The target is a MarR family transcriptional regulator from Micrococcales: MSAENSQPRWLDDREKAVWLTLREFIWEFPAAMDRQLQRDSALSNVEYSVLAALSECEGARKRSGDLAADLGWDRSRLSHLVKRMESKGTVERAISDVDGRGQDIVLTDVGWDEIRAAAPGHVTFVRESIFDPLTPEEQDQLESMLTRVRARITADGLWGRHKASPEYPSGTAGNSDACSTPQGG

The starting design is a minibinder of 63 residues: MEEYRKKYAKELEQLAQEAVDNDFNDDEAASLLFDWADDKKLADSIADFLYAGFLYIYRKKKQ

Backbone model:
Amino acid sequence: MSAENSQPRWLDDREKAVWLTLREFIWEFPAAMDRQLQRDSALSNVEYSVLAALSECEGARKRSGDLAADLGWDRSRLSHLVKRMESKGTVERAISDVDGRGQDIVLTDVGWDEIRAAAPGHVTFVRESIFDPLTPEEQDQLESMLTRVRARITADGLWGRHKASPEYPSGTAGNSDACSTPQGG
Amino acid sequence: MEEYRKKYAKELEQLAQEAVDNDFNDDEAASLLFDWADDKKLADSIADFLYAGFLYIYRKKKQ
């Protein structure tokens, strides 16, 4: 439909204030994580996210497409990042045991050393930045609100490249069994 | 972050046009952007922010 046939309903003042607050957070929080992680480790925020996600998976490995879906990232972005992480030795690619044709991303011993060294400072940063300013009730509300917004985006086909597989719905109350790797927890 | 979009606006436009002109698939387009960002030594948070803007431009050019 051409734009000359309709005007959108523009955001009102309240909606605009909420949107600007959210947009600022989306833009600036990753930079804050990069600064904290670069201060305390050799990792960027996205590298940390990959290592953390793998560390929680059985065997510390996951198919690249599933990893992208779990992180909410476009697959092409993940592929480029993994190439860099391979060159650093923190992950490696392996032929998938399930399929024999796809690739698994596998956490290496170097990757384990990196995530174990970085995790305490990063967890502290996350707790202080996100959770400490909020009551437990507000934390529950935040989870609920973000879940609903994500579900709407997913329903419109705009979250990632594909809708979540019915066999692996995102947002399971517990950790996914395939990716849960308890370490004392 | 808006300052990075303004600073690199021309380069993002040029990269998006290059991706369209060469009929890149999504992986090739992403690599074009992130190889450029790596060459500039941009922090990942900045590169990811610019990637979102790049994709917007790239997809509009393909429409």
């Amino acid at each position: 439909m051409s734009a000359e046939n309709s005007q959108p309903r523009w955001l009102d003042d309240r909606e605009k204030a909420v949107w600007l607050t959210l947009r600022e957070f989306i833009w600036e929080f990753p930079a804050a994580m990069d600064r904290q992680l670069q201060r305390d480790s050799a990792l960027s925020n996205v590298e940390y996210s990959v290592l953390a996600a793998l560390s929680e998976c059985e065997g510390a490995r996951k198919r690249s497409g599933d990893l992208a879906a779990d992180l909410g990232w476009d697959r092409s972005r993940l592929s480029h990042l993994v190439k860099r992480m391979e060159s650093k030795g923190t992950v490696e690619r392996a032929i998938s045991d399930v399929d024999g044709r796809g690739q698994d991303i596998v956490l290496t011993d170097v990757g384990w050393d990196e995530i174990r060294a970085a995790a305490p400072g990063h967890v502290t940063f996350v707790r202080e930045s996100i959770f400490d300013p909020l009551t437990p009730e507000e934390q529950d509300q935040l989870e609920s609100m973000l879940t609903r917004v994500r579900a709407r985006i997913t329903a419109d086909g705009l979250w990632g490249r594909h809708k979540a597989s019915p066999e692996y719905p995102s947002g399971t109350a517990g950790n996914s069994d395939a990716c849960s790797t308890p370490q004392g927890g | 972050m808006e300052e990075y979009r303004k600073k690199y606006a021309k380069e993002l436009e040029q990269l998006a046009q290059e991706a369209v002109d060469n009929d890149f698939n999504d992986d090739e387009a992403a690599s074009l952007l992130f190889d450029w960002a790596d060459d500039k030594k941009l922090a990942d948070s900045i590169a990811d922010f610019l990637y979102a803007g790049f994709l917007y431009i790239y997809r509009k050019k393909k429409q």

The site is mostly helical and has two sides. On one, the target's Trp27, Pro30 and Ala31 offer a nonpolar surface beside its acidic Glu28 and Asp34. On the other, its Asp74 and Ser76 lead into a basic stretch of Arg77, His80, Lys83 and Arg84. All structures and outcomes described here come from computation, not measurement.

The binder meets target Trp27 with Met1, Glu2 and Phe49. Its second helix runs along the basic stretch, while its third spans both sides: binder Ser45 hydrogen bonds to target Asp34, and binder Asp44 forms salt bridges with target Arg77 and Arg84. Each trial alters the current lead, the best design so far, which at first is the starting design.

Trial 1 makes the changes R5A and S45T, and ranks far worse. Binder position 5, in the first helix, has no lasting target contact either way. Binder Ser45 fits against target Pro30 and Ala31 while hydrogen bonding to Asp34, but threonine keeps only the Pro30 contact. Binder Asp44 also ends up near the like charge of target Asp34. The added methyl group may crowd a tight spot, though an effect of R5A cannot be excluded.

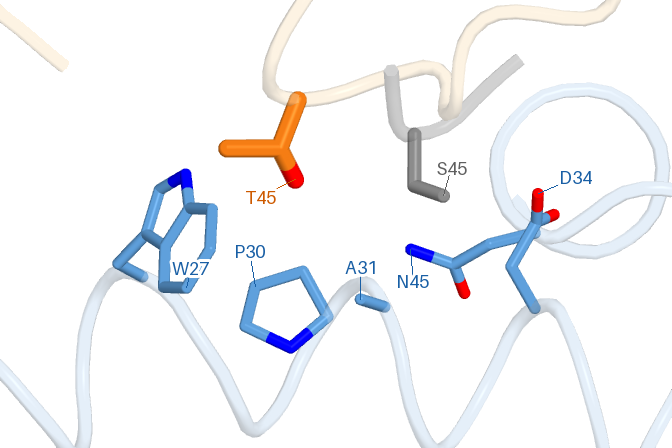
S45T beside target Pro30, Ala31 and Asp34, with the old side chain gray, the new one orange and target residues blue. Each close-up shows one of several predicted models, with close polar atoms joined by dashes; the text goes by what most predictions agree on, which may be fewer bonds.

Trial 2 combines A30I, D35S, D38E and D44S, and scores far below the current lead. In the lead, binder Ala30 rests on target Ser76, binder Asp35 hydrogen bonds to target His80, and binder Asp38 and Asp44 pair with target Arg84. The variant cannot be placed reliably on the target, perhaps because it withdraws negative charge from a basic surface.

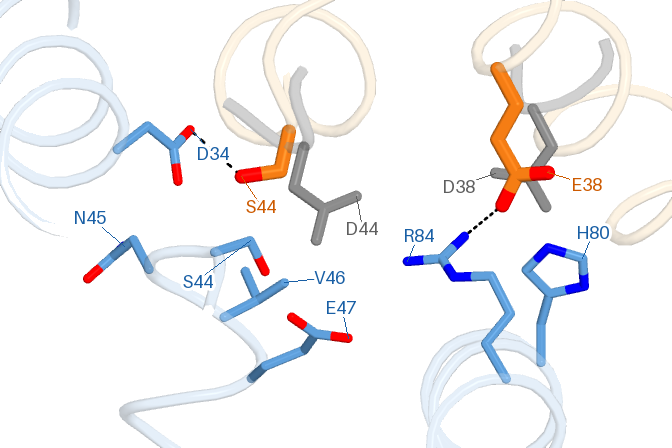
D44S and D38E near target Ser44, Val46, His80 and Arg84.

With D27Y, A30N, D44G and F49K in trial 3, the modelled interaction gets much weaker. Binder Asp27 and Ala30 normally meet target Ser76, and binder Phe49 lies against target Trp27. No dependable binding mode emerges. Trading that aromatic contact for a charge and deleting the side chain of binder Asp44 could both be costly, but their effects cannot be separated.

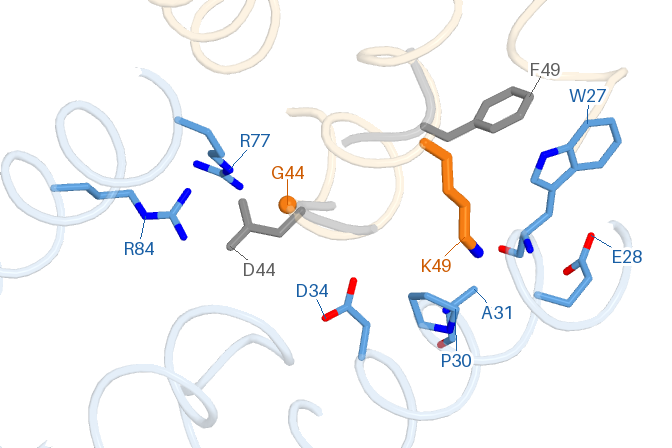
D44G and F49K, laid onto the earlier design's pose, near target Trp27, Arg77 and Arg84.

Trial 4, S45F with Y51R, is expected to reduce affinity sharply. Both changes lie in the third helix, and the variant's position on the target is uncertain. Phenylalanine is probably too large for the serine's niche, while arginine replaces a tyrosine that leans on and hydrogen bonds to target Asp74. An opposite charge might seem suited to that aspartate, but target Arg77 is also nearby.

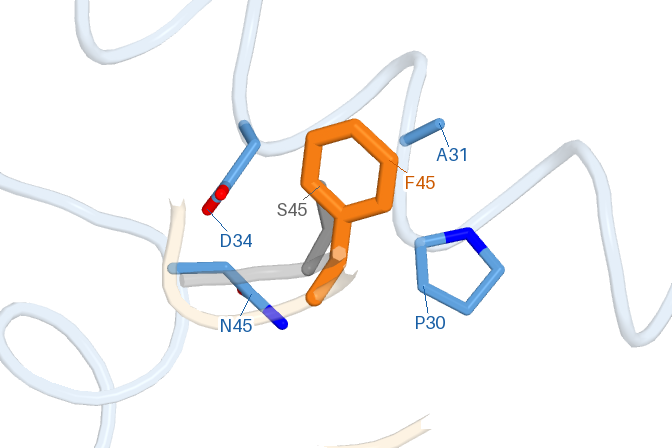
S45F beside target Pro30, Ala31, Asp34 and Asn45.

Trial 5 introduces S31D and G53Q, and ranks better. Binder Ser31, in the second helix, only grazes target His80, whereas aspartate settles against it and forms a salt bridge with target Lys83. Binder position 53, in the third helix, makes no persistent contact before or after. Extending the binder's acidic face is the likelier explanation, although neither change is tested alone. Both pass into the current lead.

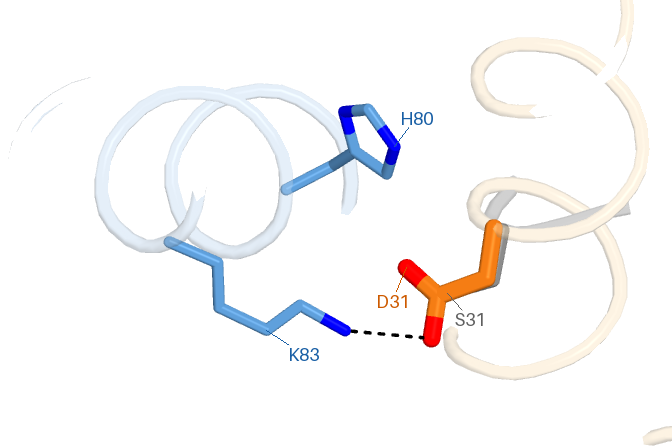
S31D beside target His80 and Lys83.

In trial 6, the set F34Y, D44E, S45G and Y51R underperforms badly in silico. The lead's Phe34, in the second helix, lies across target Arg77 and His80. The variant adds a hydroxyl to that ring, lengthens binder Asp44, strips the hydroxyl from Ser45 and removes the ring of Tyr51. Its modelled complex is too uncertain to show which matters most.

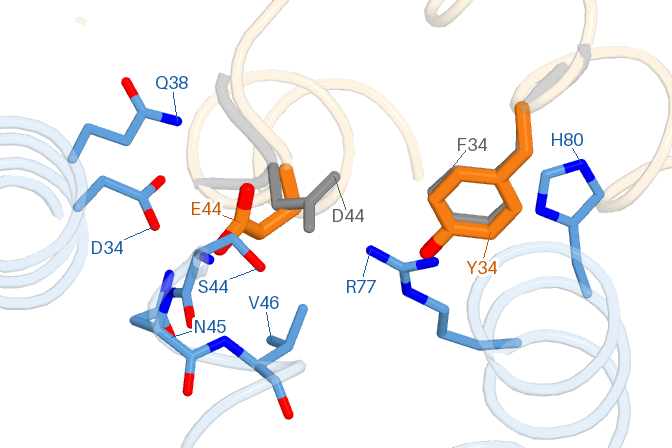
D44E and F34Y, laid onto the earlier design's pose, near target Ser44, Val46, Arg77 and His80.

Trial 7 brings together D35F, D44E, D48S and Y51A, and ranks far worse. These changes remove the binder side chains that hydrogen bond to target His80 and Asp74, along with the Asp48 carboxylate that pairs with target Arg77. No clear docking arrangement remains, which is consistent with a broad loss of polar complementarity.

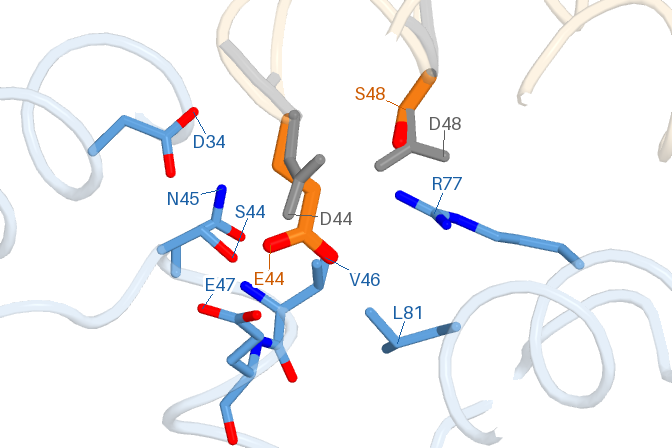
D44E and D48S, laid onto the earlier design's pose, near target Ser44, Val46 and Arg77.

The changes D23G, F34Y, D44E and D48M put trial 8 far below the current lead. Binder Asp23 sits in a loop without a regular target partner, but Phe34, Asp44 and Asp48 all converge on target Arg77. Disturbing that arginine's aromatic and acidic neighbours together may explain why the variant finds no well-defined position.

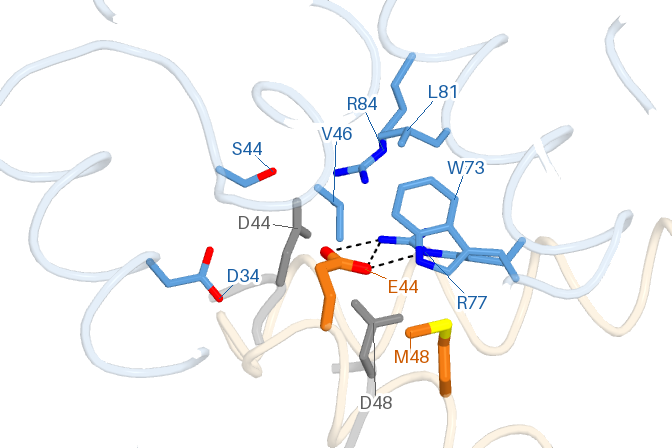
D44E and D48M near target Val46, Trp73, Arg77 and Arg84.

Trial 9 tests D48W alone, and the modelled interaction gets weaker. From the third helix, the tryptophan makes contact with target Val46, Trp73 and Arg77, but the salt bridge to Arg77 is gone. There is room for a large ring here, yet the extra packing apparently fails to repay the lost charge pair.

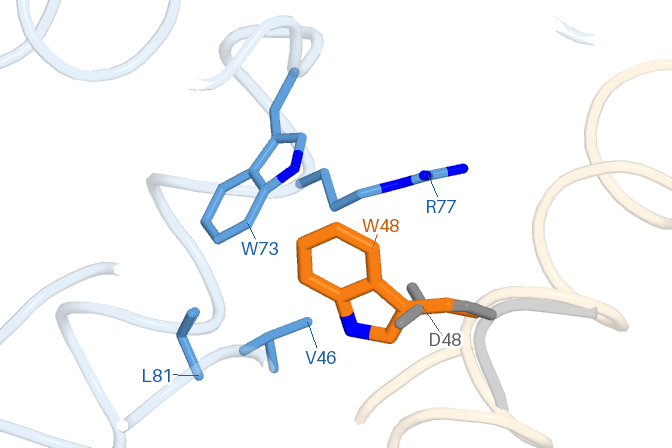
D48W among target Val46, Trp73, Arg77 and Leu81.

D44T, the only change in trial 10, is expected to reduce affinity greatly. In the current lead, Asp44 pairs with target Arg77 and Arg84, hydrogen bonds to target Ser44, touches target Val46 and makes a backbone hydrogen bond with target Asp34. With threonine the binder has no reliable placement. A neutral, branched side chain presumably cannot hold this network together, even though it would relieve repulsion from nearby target Glu47.

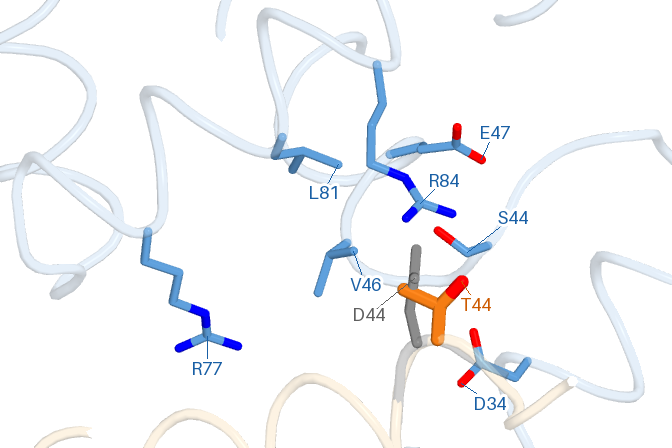
D44T among target Ser44, Val46, Glu47, Arg77 and Arg84.

Trial 11 pairs E2F with S45L and ranks far worse. Binder Glu2, in the first helix, lies against target Trp27, a contact that phenylalanine fails to keep. Leucine at binder position 45 still touches target Pro30 and Ala31 but loses the hydrogen bonding to Asp34. The binder shifts, and its Met1 gives up a backbone hydrogen bond to target Glu28. As with S45T, nonpolar contact seems a poor substitute for serine's polar fit, though E2F may share the blame.

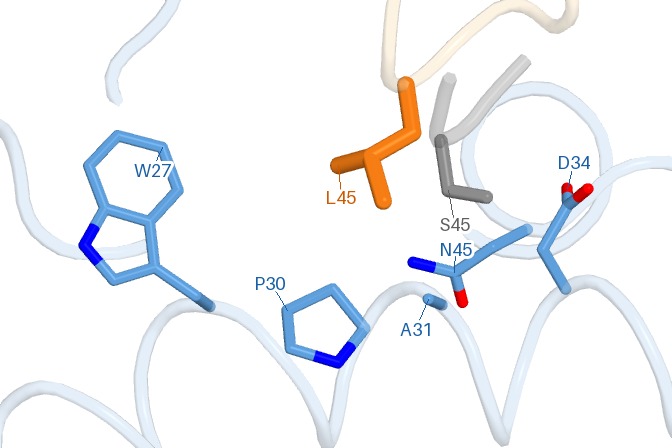
S45L beside target Trp27, Pro30, Ala31 and Asp34.

Trial 12, carrying F34L, D38E, S45N and D48E, scores far below the current lead. Each change is fairly conservative and the net charge is preserved, yet no trustworthy complex results. The original side chains meet target Asp34, Arg77, His80 and Arg84, so the result suggests that length and shape matter at some of these contacts, beyond chemical class.

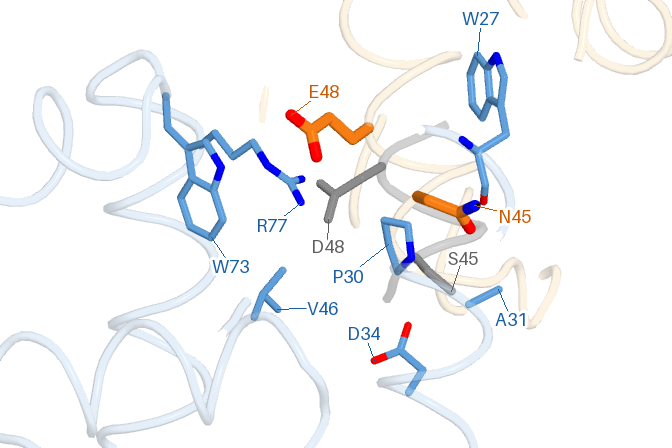
S45N and D48E near target Pro30, Ala31, Asp34 and Arg77.

Trial 13 makes the single change A52P and outperforms the current lead in silico. Neither alanine nor proline at this third-helix position holds a contact with the target. The only gain is elsewhere, where binder Met1 now rests against target Glu28. Proline usually strains a helix and might subtly reshape this one, but the contacts do not clearly explain the result. A52P is carried forward.

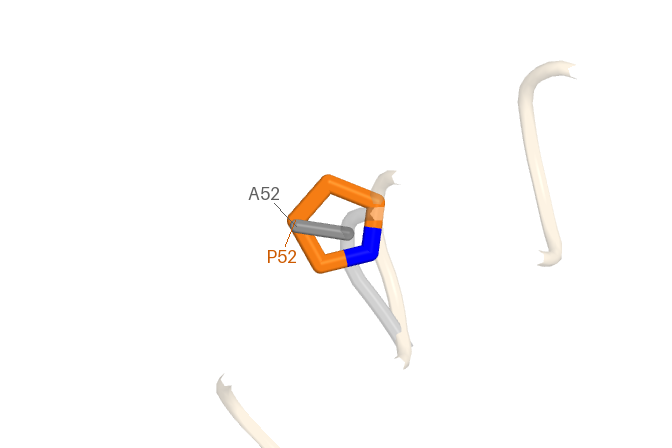
A52P, with no target residue close enough to be drawn.

With F34M, D35G, D48N and Y51R, trial 14 ranks far worse. The binder loses its aromatic ring over target Arg77 and His80, acidic partners of those same residues, and its tyrosine at target Asp74. Where it would sit is unclear. Becoming more positive opposite a basic surface is one plausible cause among several.

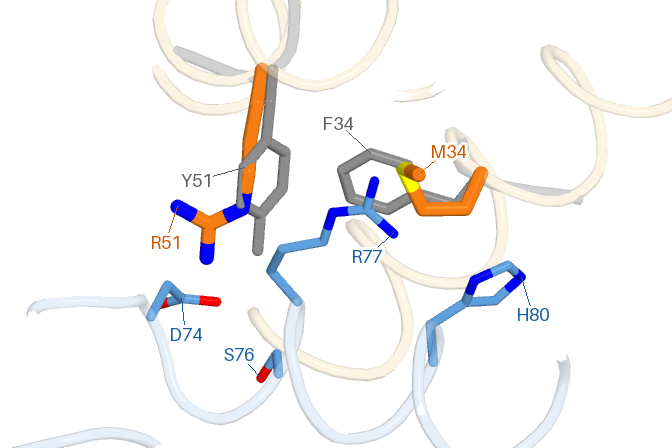
Y51R and F34M, laid onto the earlier design's pose, near target Asp74, Ser76, Arg77 and His80.

Trial 15 isolates D44E, and the modelled interaction becomes much weaker. Glutamate retains the charge that pairs with target Arg77 and Arg84, yet the binder no longer docks convincingly. One more methylene probably carries the carboxylate out of register with those arginines and target Ser44. Together with D44T, this points to a need for aspartate's geometry as well as its charge. It also means that trials 6, 7 and 8, which contain D44E, say little about their other changes.

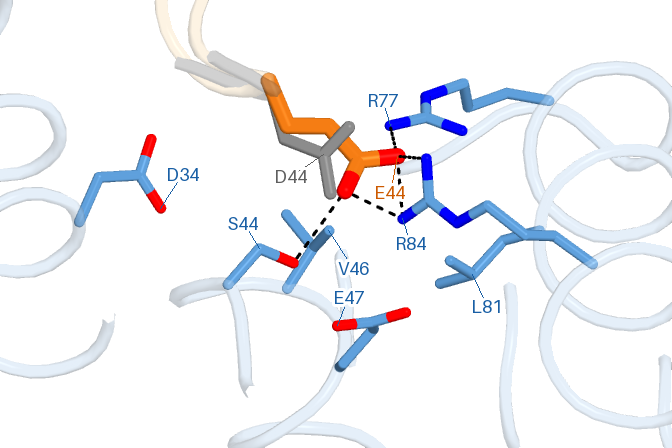
D44E among target Ser44, Val46, Glu47, Arg77 and Arg84.

In trial 16, F34Q, A43D, D44Y and F49V together underperform by a wide margin in silico. The variant, which has no settled orientation, gives up the rings that meet target Trp27, Arg77 and His80, and puts an acid at a loop position bordering target Asp34. Given the single changes at binder Asp44, a bulky tyrosine there might be enough to explain the decline.

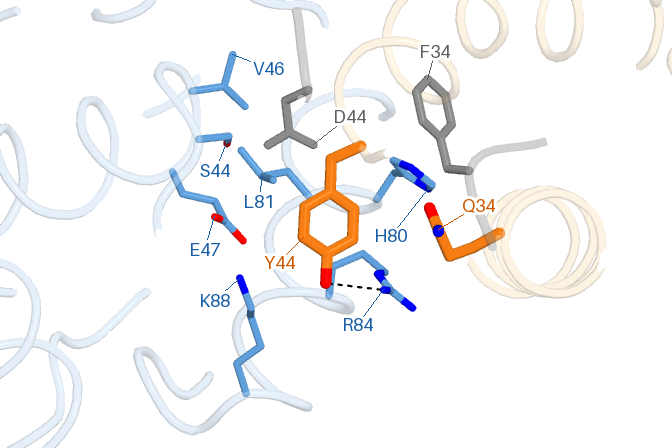
D44Y and F34Q near target Ser44, Val46, His80 and Arg84.

Trial 17 tries D38E by itself and ranks about level with the current lead. Either acid at this second-helix position forms a salt bridge with target Arg84, so the contact appears to tolerate extra length in a way that binder position 44 does not. The lead keeps Asp38.

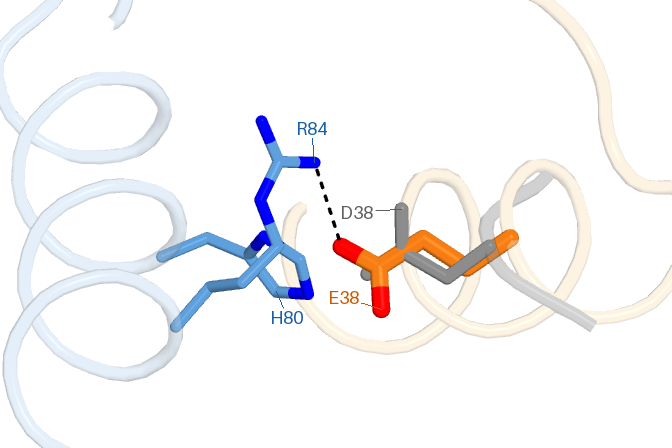
D38E beside target His80 and Arg84.

Trial 18 combines E2M, D38E, A43M and I57L, and is expected to enhance affinity. Binder Ala43, in the loop before the third helix, only brushes target Asp34, whereas methionine lies along target Ala31, Asp34 and Arg35. Binder Met2 preserves the contact with target Trp27, binder Glu38 still pairs with target Arg84, and binder position 57 stays off the interface. The flexible Met43 plausibly helps by covering more of the target helix, although its effect is not isolated. All four changes are kept.

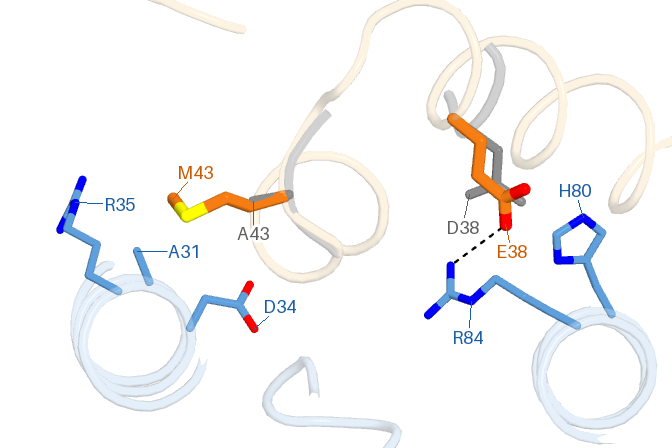
A43M and D38E near target Ala31, Asp34, Arg35, His80 and Arg84.

The design from trial 18 is the best overall and ranks far better than the start. It carries E2M, S31D, D38E, A43M, A52P, G53Q and I57L, and its interface is predicted with confidence.

Its sequence is: MMEYRKKYAKELEQLAQEAVDNDFNDDEAADLLFDWAEDKKLMDSIADFLYPQFLYLYRKKKQ

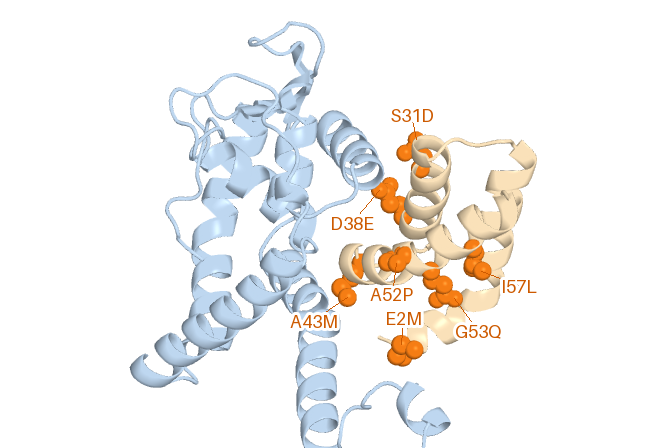
The whole final complex, with the target pale blue, the binder pale orange and side chains that differ from the start as orange spheres.

Against this target, the predictions favor a binder centred on short polar side chains. Aspartate at position 44 has the firmest support: it links target Ser44, Arg77 and Arg84, and neither threonine nor glutamate can stand in for it. Serine at binder position 45 suits the space by target Pro30, Ala31 and Asp34, and every variant replacing it ranks far worse, though always with other changes present.

Around this centre, the predictions favor acids facing the target's basic stretch: binder Asp48 for target Arg77, Asp31 for target Lys83, Asp35 for target His80, and either aspartate or glutamate at position 38 for target Arg84. The best design also keeps its Phe34 over target Arg77 and His80, its Phe49 on target Trp27 and its Tyr51 at target Asp74, although none of these rings is tested alone. Proline at binder position 52 helps for reasons that remain unclear.

The predictions argue against resizing binder Asp44, enlarging Ser45, exchanging the Asp48 salt bridge for bulk, or replacing several central contacts at once. They favor designs that preserve the centre and add contacts where the binder scarcely reaches the target, as with an acid at position 31 and a long nonpolar side chain at position 43.